# Side-chain changes in a minibinder against ribosomal silencing factor RsfS

A binder to this site on RsfS, from a Spirochaetales bacterium, had to accommodate two kinds of chemistry. Aromatic and aliphatic side chains, which favor burial, lay beside loops bearing charged groups, which need water or polar partners. The design was a helical minibinder of 94 residues.

Target sequence: MEDTSDKQQQTETNEALVQSLGVYLRDLKAKDVVVLDVRNQCSWSDWFVLATYNSQGHLRGIIDELDVWAVAQDVRLGRPKKKQVNEWMLIDWDNIVIHLFSEKARAYYELEKLWFNAPASVYTLSS

Starting binder sequence: GLEETREKLLEVLKDFLEDGEESGDRVIGSSDMVKIMVHAVLYKKELEKVGKYEYADKIEKFMEELEKIPPDEDSYDEFEELIEELIELVEEEQ

A model of the two together, with the target as the first chain:
């Protein structure tokens, strides 16, 4: 029982990383931060992390902070993309896909409905 | 509506092919798959709203085939071929 720490640490490290990312985005004031566990939903990604920004400046700030955070966490970056539309920006971190939406895009795409069977963790600012 | 979702899906599909040609990297990223799948679902739903169920079923079959392809360099040609076929299907619906 007490010697299960290695398995616990490995599972906690994987989930702890995405949970830390969820908390981080929430603390950066992103709205509707949701982590979807898609490991049983698709073969090409393990996690979707969804967040809503409220301005272009906020988006830039989030991206800058994520770049710093990725280096600090030794995160493997996916293939670089040439350009993305700011309304729905996707960032590949190996087995994690980060989705940064404008409010309009978040309402339009409703990603949680598309992956409704994926376990979800919600990160909101408490009062 | 149907026209908007069709245009967005076509744009995503064509951007994927253009990016592959320009970058020279033959890699299917997770974000590529997400963009394609999400826009395909949205288009499929609009087809269903207007009663074009046969087209909606074809879109669903393409989505299933795309998802089966491993995201690696050995599978890129197969993935690219399916994307080209999907573009033809979507343009044909016009």
């Amino acid at each position: 029982m007490e010697d299960t720490s290695d398995k616990q640490q490995q599972t906690e490290t994987n989930e702890a990383l995405v949970q830390s990312l969820g908390v981080y985005l929430r603390d950066l004031k992103a709205k509707d931060v949701v982590v979807l566990d898609v490991r049983n939903q698709c073969s090409w990604s393990d996690w979707f992390v969804l967040a809503t920004y409220n301005s272009q400046g906020h988006l830039r700030g989030i991206i800058d902070e994520l770049d710093v955070w990725a280096v600090a966490q030794d995160v493997r970056l996916g293939r670089p993309k040439k350009k993305q539309v700011n309304e729905w920006m996707l960032i590949d971190w190996d087995n994690i896909v980060i989705h940064l939406f404008s409010e309009k895009a978040r309402a339009y795409y409703e990603l949680e409905k598309l992956w409704f069977n994926a376990p979800a963790s919600v990160y909101t600012l408490s009062s | 509506g149907l026209e908007e979702t069709r245009e967005k899906l076509l744009e995503v599909l064509k951007d994927f092919l253009e990016d592959g040609e320009e970058s020279g990297d033959r890699v299917i990223g997770s974000s590529d798959m997400v963009k394609i799948m999400v826009h395909a679902v949205l288009y499929k739903k609009e087809l269903e709203k207007v009663g074009k169920y046969e087209y909606a079923d074809k879109i669903e079959k393409f989505m299933e085939e795309l998802e089966k392809i491993p995201p690696d360099e050995d599978s890129y040609d197969e993935f690219e071929e399916l994307i080209e076929e999907l573009i033809e299907l979507v343009e044909e619906e016009q």

All structures and effects on binding were computed predictions, and none was measured. Each step introduced several binder mutations into the running best and was judged against it.

## Helix 2 and its flanking loops

In step 1, M33V, V34I and E67R together counted as a predicted loss for binding. In helix 2, V33 still lay against target W44, whereas I34 gave up target W44 and H99 and reached V97. In helix 3, R67 rested on W44 but lacked the backbone hydrogen bond of E67 to target S43. Binder D25, V27 and D32 also lost their contacts with target R79, suggesting a disturbance beyond the mutated sites.

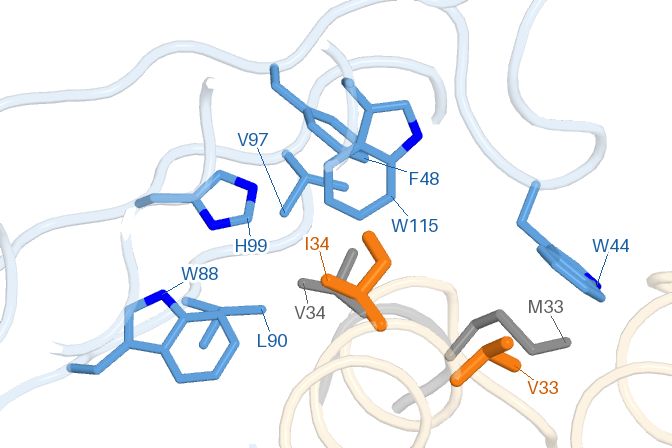
V34I and M33V near target W44, F48, W88 and L90, with old side chains in gray, new ones in orange and target residues in blue. Here and below, any dashes link polar atoms that lie close in one sampled model; the text follows the consensus of the predictions, so the two can differ.

For step 2, with D25E, V38T and Q94N, predicted affinity was similar to that of the running best, which was retained. The longer loop residue E25 formed a salt bridge with target R79. T38, shaped like valine but more polar, kept target W88 and Y109 while losing L111, L114 and W115. These effects may have offset each other. Binder position 94 made no lasting contact in either form.

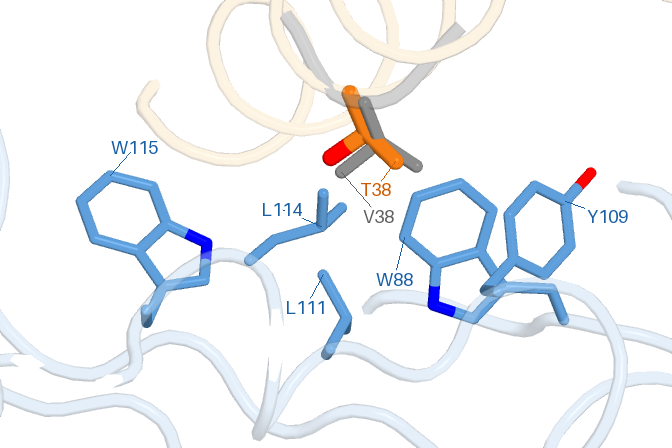
V38T beside target W88, Y109, L111, L114 and W115.

In step 3, S31K, E67M and P71M greatly decreased modelled binding. No reliable arrangement of the complex emerged, so the new contacts were unknown. Binder S31 had fitted against target L90 and hydrogen-bonded to D92, E67 had bonded to target S43, and P71 had touched target W44. A long lysine may have been hard to house at 31, although its effect was not isolated.

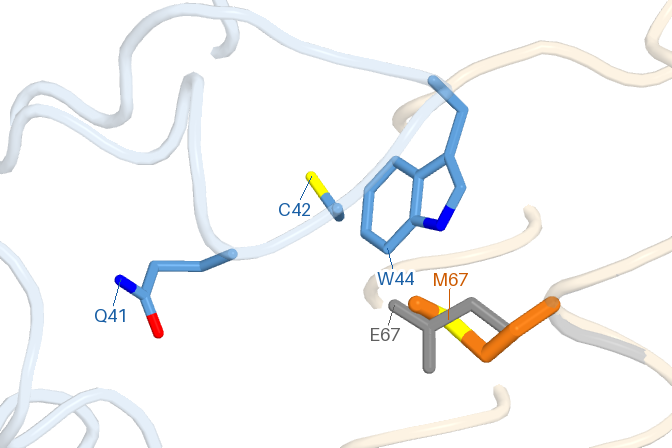
E67M near target Q41, C42 and W44, with the variant laid onto the earlier design's pose.

Step 4 combined D19N, L42I and P71S, and predicted affinity went down. Removing the charge at 19 in helix 1 ended its salt bridges to target R79 and K81, and the small S71 left target W44. I42 preserved the leucine's contacts with target Y108 and Y109, so the more visible losses lay elsewhere, including those between binder D32 and target R79 and between binder K35 and target W88.

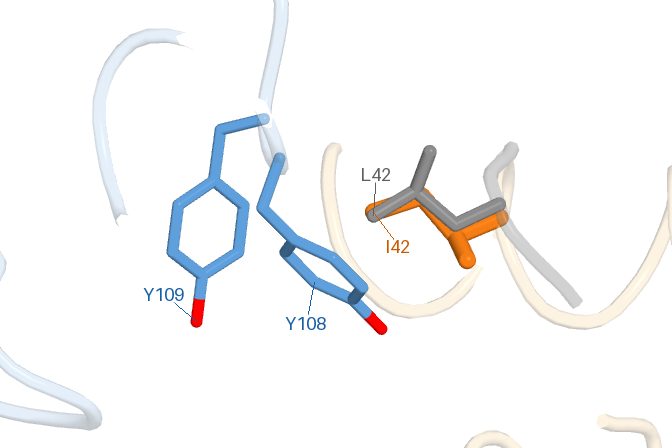
L42I beside target Y108 and Y109.

The D19I, V34N and V38W variant of step 5 was predicted to bind far more weakly than the running best, and could not be placed reliably on the target. Both valines had occupied hydrophobic surroundings, V34 among target W44, F48, W88, L90 and H99, and V38 among W88, Y109, L111, L114 and W115. An amide at one and a bulky indole at the other plausibly spoiled the fit, while I19 could form no salt bridges.

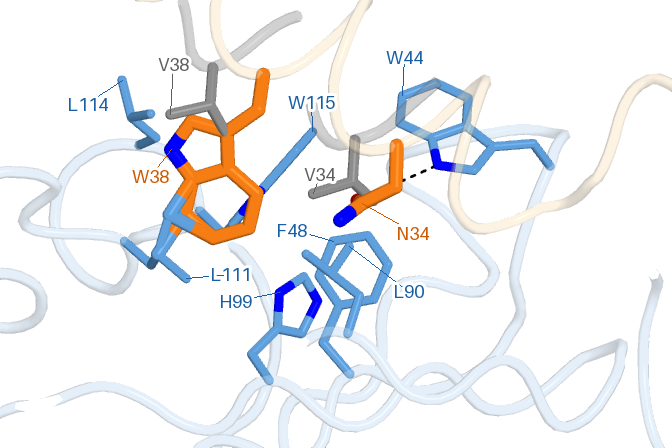
V38W and V34N among target W44, F48, L90, H99, L111, L114 and W115.

## The acidic residues and the aromatic surface

Step 6, comprising K8R, D32E and E67L, amounted to a large predicted loss. R8 gained a hydrogen bond to target N86, and L67 touched target W44 while keeping the backbone bond to S43. However, E32 lost the aspartate's salt bridges to target R79 and K81, and binder D19 exchanged R79 for K83. The extra methylene at 32 may have misplaced a charge that was otherwise unchanged.

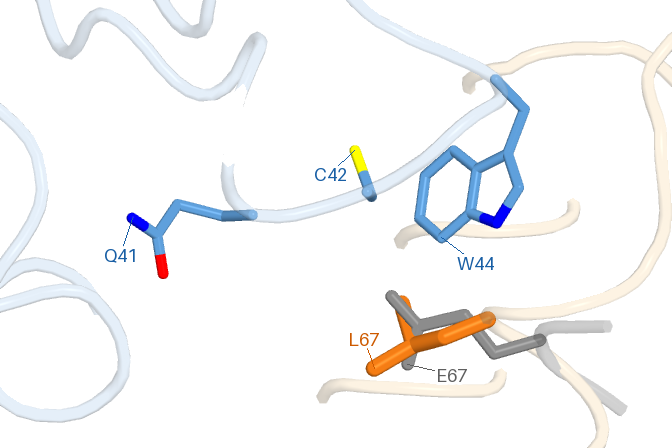
E67L near target Q41, C42 and W44.

With D19S, D32N and V38S in step 7, predicted affinity was far lower, and no dependable complex was obtained. Two acids that had paired with target R79 and K81 were neutralized, and the valine in the hydrophobic pocket became a small polar residue. Electrostatic and nonpolar contacts were probably weakened at once.

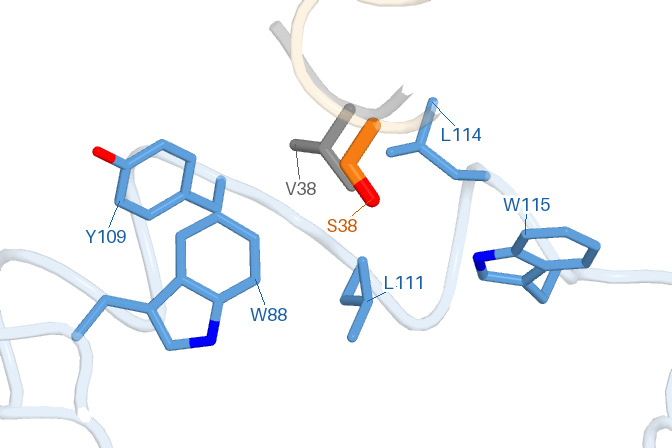
V38S beside target W88, Y109, L111, L114 and W115.

In step 8, V34I, K35Y and H39Y decreased modelled binding. I34 added target V97 to the valine's contacts, Y35 hydrogen-bonded to the backbone of target K83 and W88, and Y39 kept a hydrogen bond to target Y109 while moving from W88 to V85. These local contacts did not explain the decline. Binder D19 and D32 both lost their salt bridges to target R79, perhaps because the larger residues shifted the binder.

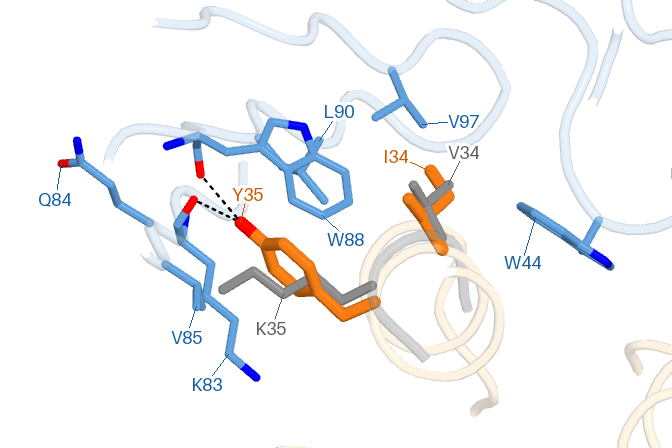
V34I and K35Y near target W44, K83, V85, W88, L90 and V97.

Step 9 introduced D32E, H39N and L42H, and predicted affinity fell. E32 only grazed target K81. N39 lost the histidine's hydrogen bond to target Y109 and most of its contact with W88 and Y109. H42 bonded to the Y109 backbone but left target Y108. The more polar pair apparently covered these aromatic rings less well.

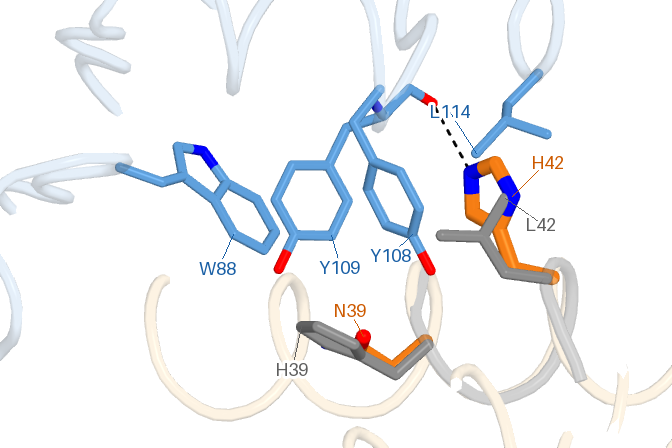
L42H and H39N near target W88, Y108, Y109 and L114.

The D25L, H39S and E67Y variant of step 10 was a much weaker binder in the prediction. L25 still lay along target R79, and Y67 traded the bond to target S43 for contact with W44. S39 made no persistent contact, consistent with serine being too short to replace a ring that had both covered target W88 and hydrogen-bonded to Y109.

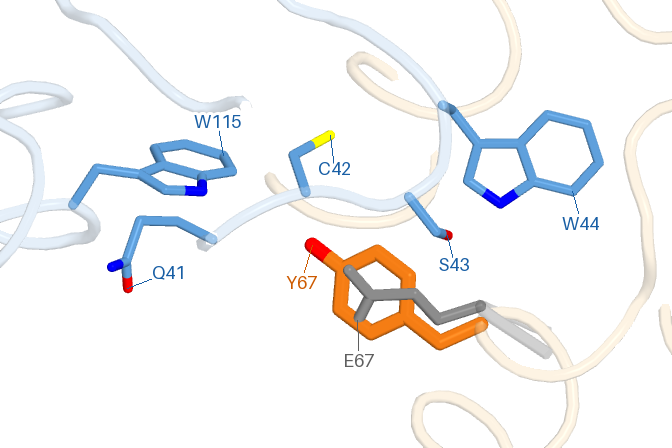
E67Y near target Q41, C42, S43, W44 and W115.

## Around target W44 and the basic loop

In step 11, D19Y, V34T and P71L together counted as a predicted gain and became the running best. T34 touched fewer hydrophobic residues than valine had, but kept target L90 and hydrogen-bonded to W44. Threonine plausibly suited the site by offering a hydroxyl within valine's compact, branched shape, a combination that isoleucine and asparagine lacked. L71 stayed on W44, and binder M37 joined it. Y19 lay against target K82 in place of the former salt bridges, showing that an acid at 19 was dispensable in this combination.

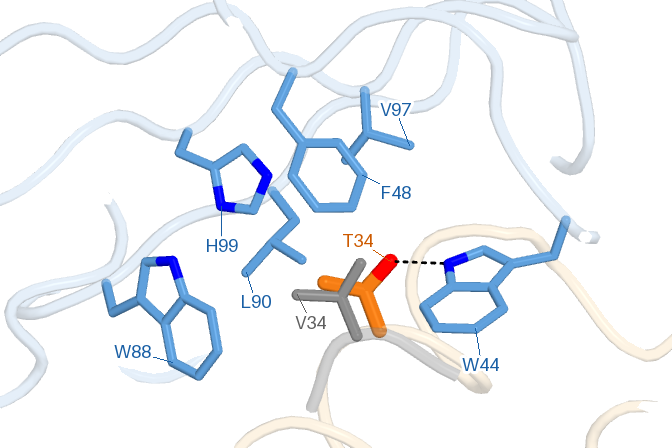
V34T among target W44, F48, W88, L90, V97 and H99.

For step 12, with D25A, T34W and K35D, predicted affinity was far below that of the running best. A25 lost the salt bridge that D25 had by then formed with target R79. D35 paired with target K82 but abandoned W88 and L90. W34 reached widely, including to target F48 and W115, and hydrogen-bonded to S45 instead of W44. Binder V38 lost target L114, suggesting that the large ring displaced helix 2.

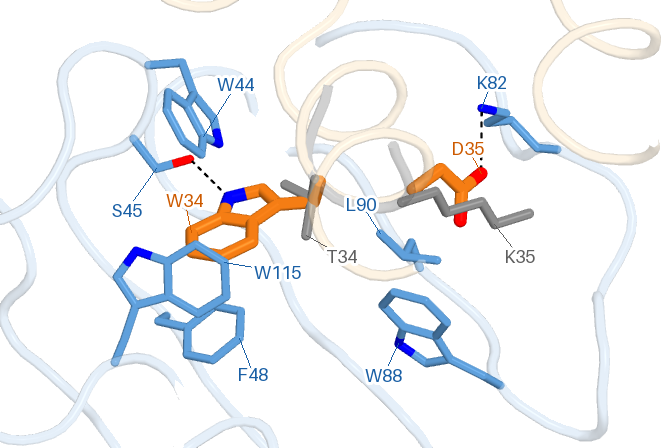
T34W and K35D near target W44, S45, F48, K82, W88, L90 and W115.

In step 13, V27Y, M37I and V41M increased modelled binding, and all three were carried forward. The loop residue Y27 extended the valine's contact with target R79 to K81, where it also made a backbone hydrogen bond. An aromatic ring can lie favorably along the aliphatic stems of such basic residues. I37 remained on target W44, while the longer M41 reached target L114 and W115, where valine had only brushed L114. Better coverage on both sides of the site was a likely explanation.

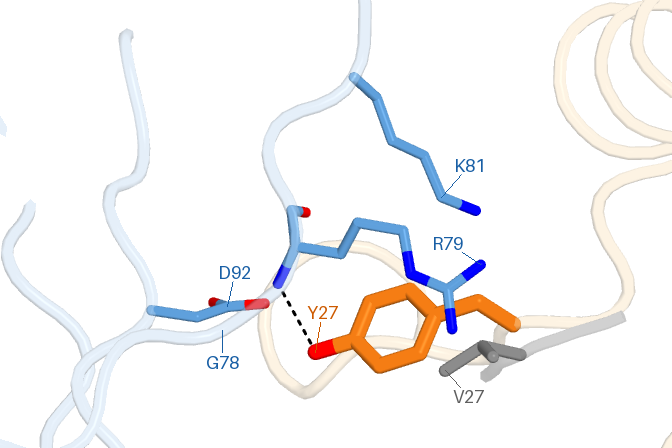
V27Y near target G78, R79, K81 and D92.

## The ends of helix 2 and the face of helix 1

Step 14 combined S31D, D32E and V38Y, and predicted affinity dropped sharply. D31 replaced the serine's hydrogen bonds to target D92 with a probably repulsive pairing of carboxylates. E32 retained the salt bridge to target K81. Y38 kept the valine's neighbors and bonded to the target Y109 backbone, but binder H39 lost its hydrogen bond to Y109 and L42 lost contact with that residue, suggesting crowding.

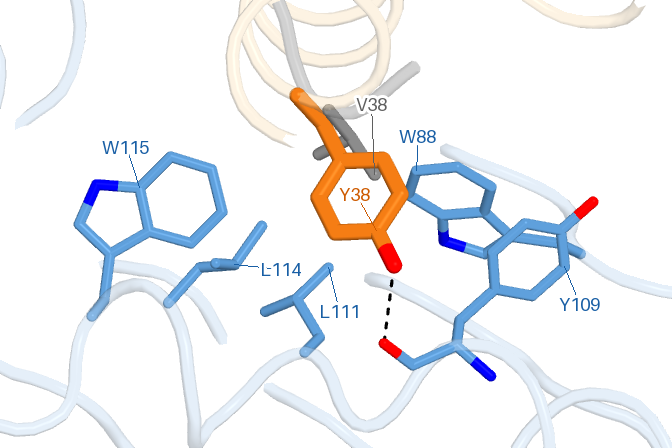
V38Y among target W88, Y109, L111, L114 and W115.

The E4L, K8L and S30P variant of step 15 was predicted to bind more strongly and replaced the running best. In helix 1, two leucines replaced charged residues against target Y108, presumably a better match for its ring, and L8 also reached target N86. Binder V12 gained target V85, and binder D15 paired with target K83. P30 gave up hydrogen bonds to target W44 and D92 but rested against D92. Proline is often accommodated near the start of a helix, although its own contribution was unresolved.

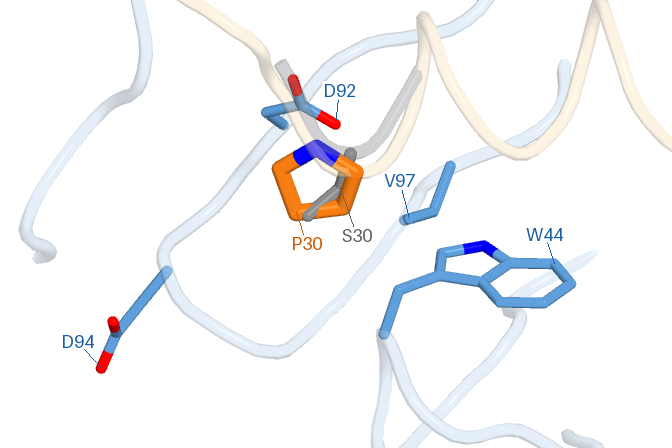
S30P near target W44, D92, D94 and V97.

Step 16, comprising G29Q, I37V and V38Y, represented a predicted loss. The loop residue Q29 added a hydrogen bond to target D92, and the smaller V37 still touched target W44. Y38 again kept its pocket neighbors and bonded to the target Y109 backbone, while binder K35 lost target V85. These contacts offered little explanation, though the result agreed with the other variants carrying a large ring at 38.

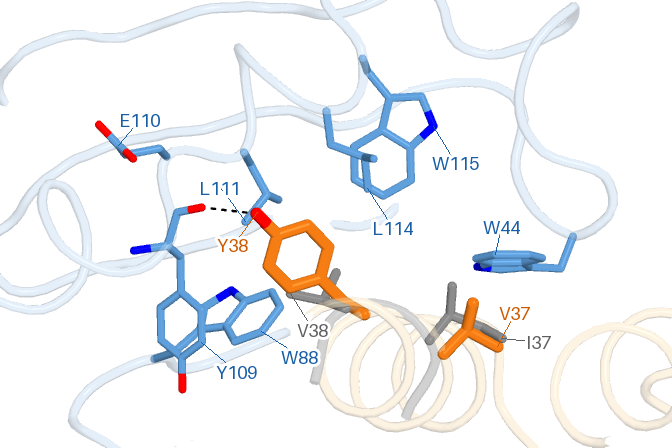
V38Y and I37V near target W44, W88, Y109, L111, L114 and W115.

## The complete interface

The best design came from step 15 and carried E4L, K8L, D19Y, V27Y, S30P, V34T, M37I, V41M and P71L. It was predicted to bind far better than the starting design, with a confidently modelled interface.

Final binder sequence: GLELTRELLLEVLKDFLEYGEESGDRYIGPSDMTKIIVHAMLYKKELEKVGKYEYADKIEKFMEELEKIPLDEDSYDEFEELIEELIELVEEEQ

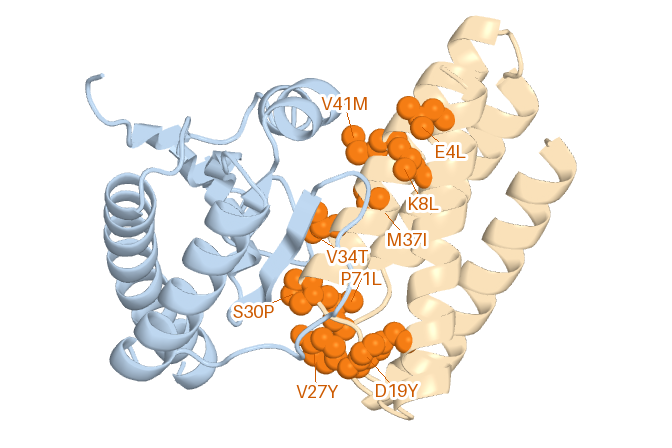
The whole final complex, with the target in pale blue, the binder in pale orange and side chains differing from the start as orange spheres.

Because mutations were made in groups, preferences at single positions remained inferences. The predictions favored compact, branched residues at the center of helix 2: threonine at 34 to bond with target W44, and valine at 38 to fill the pocket bounded by target W88, Y109, L111, L114 and W115. Around them, they favored H39 for its ring and hydrogen bond to target Y109, and nonpolar side chains at binder 33, 37 and 71 on target W44, at 41 on L114, and at 4, 8 and 42 on Y108.

On the polar side, the favored design placed the small S31 and the adjacent P30 against target D92, and aspartates at binder 15, 25 and 32 opposite target K83, R79 and K81, respectively. Tyrosines at 19 and 27 lay along that basic loop.

The predictions disfavored combinations containing large rings at binder 34 or 38, a charge at 31, or a replacement for D32, H39 or E67. Added contacts alone were a poor guide, since bulky residues often made them while other parts of the binder lost theirs.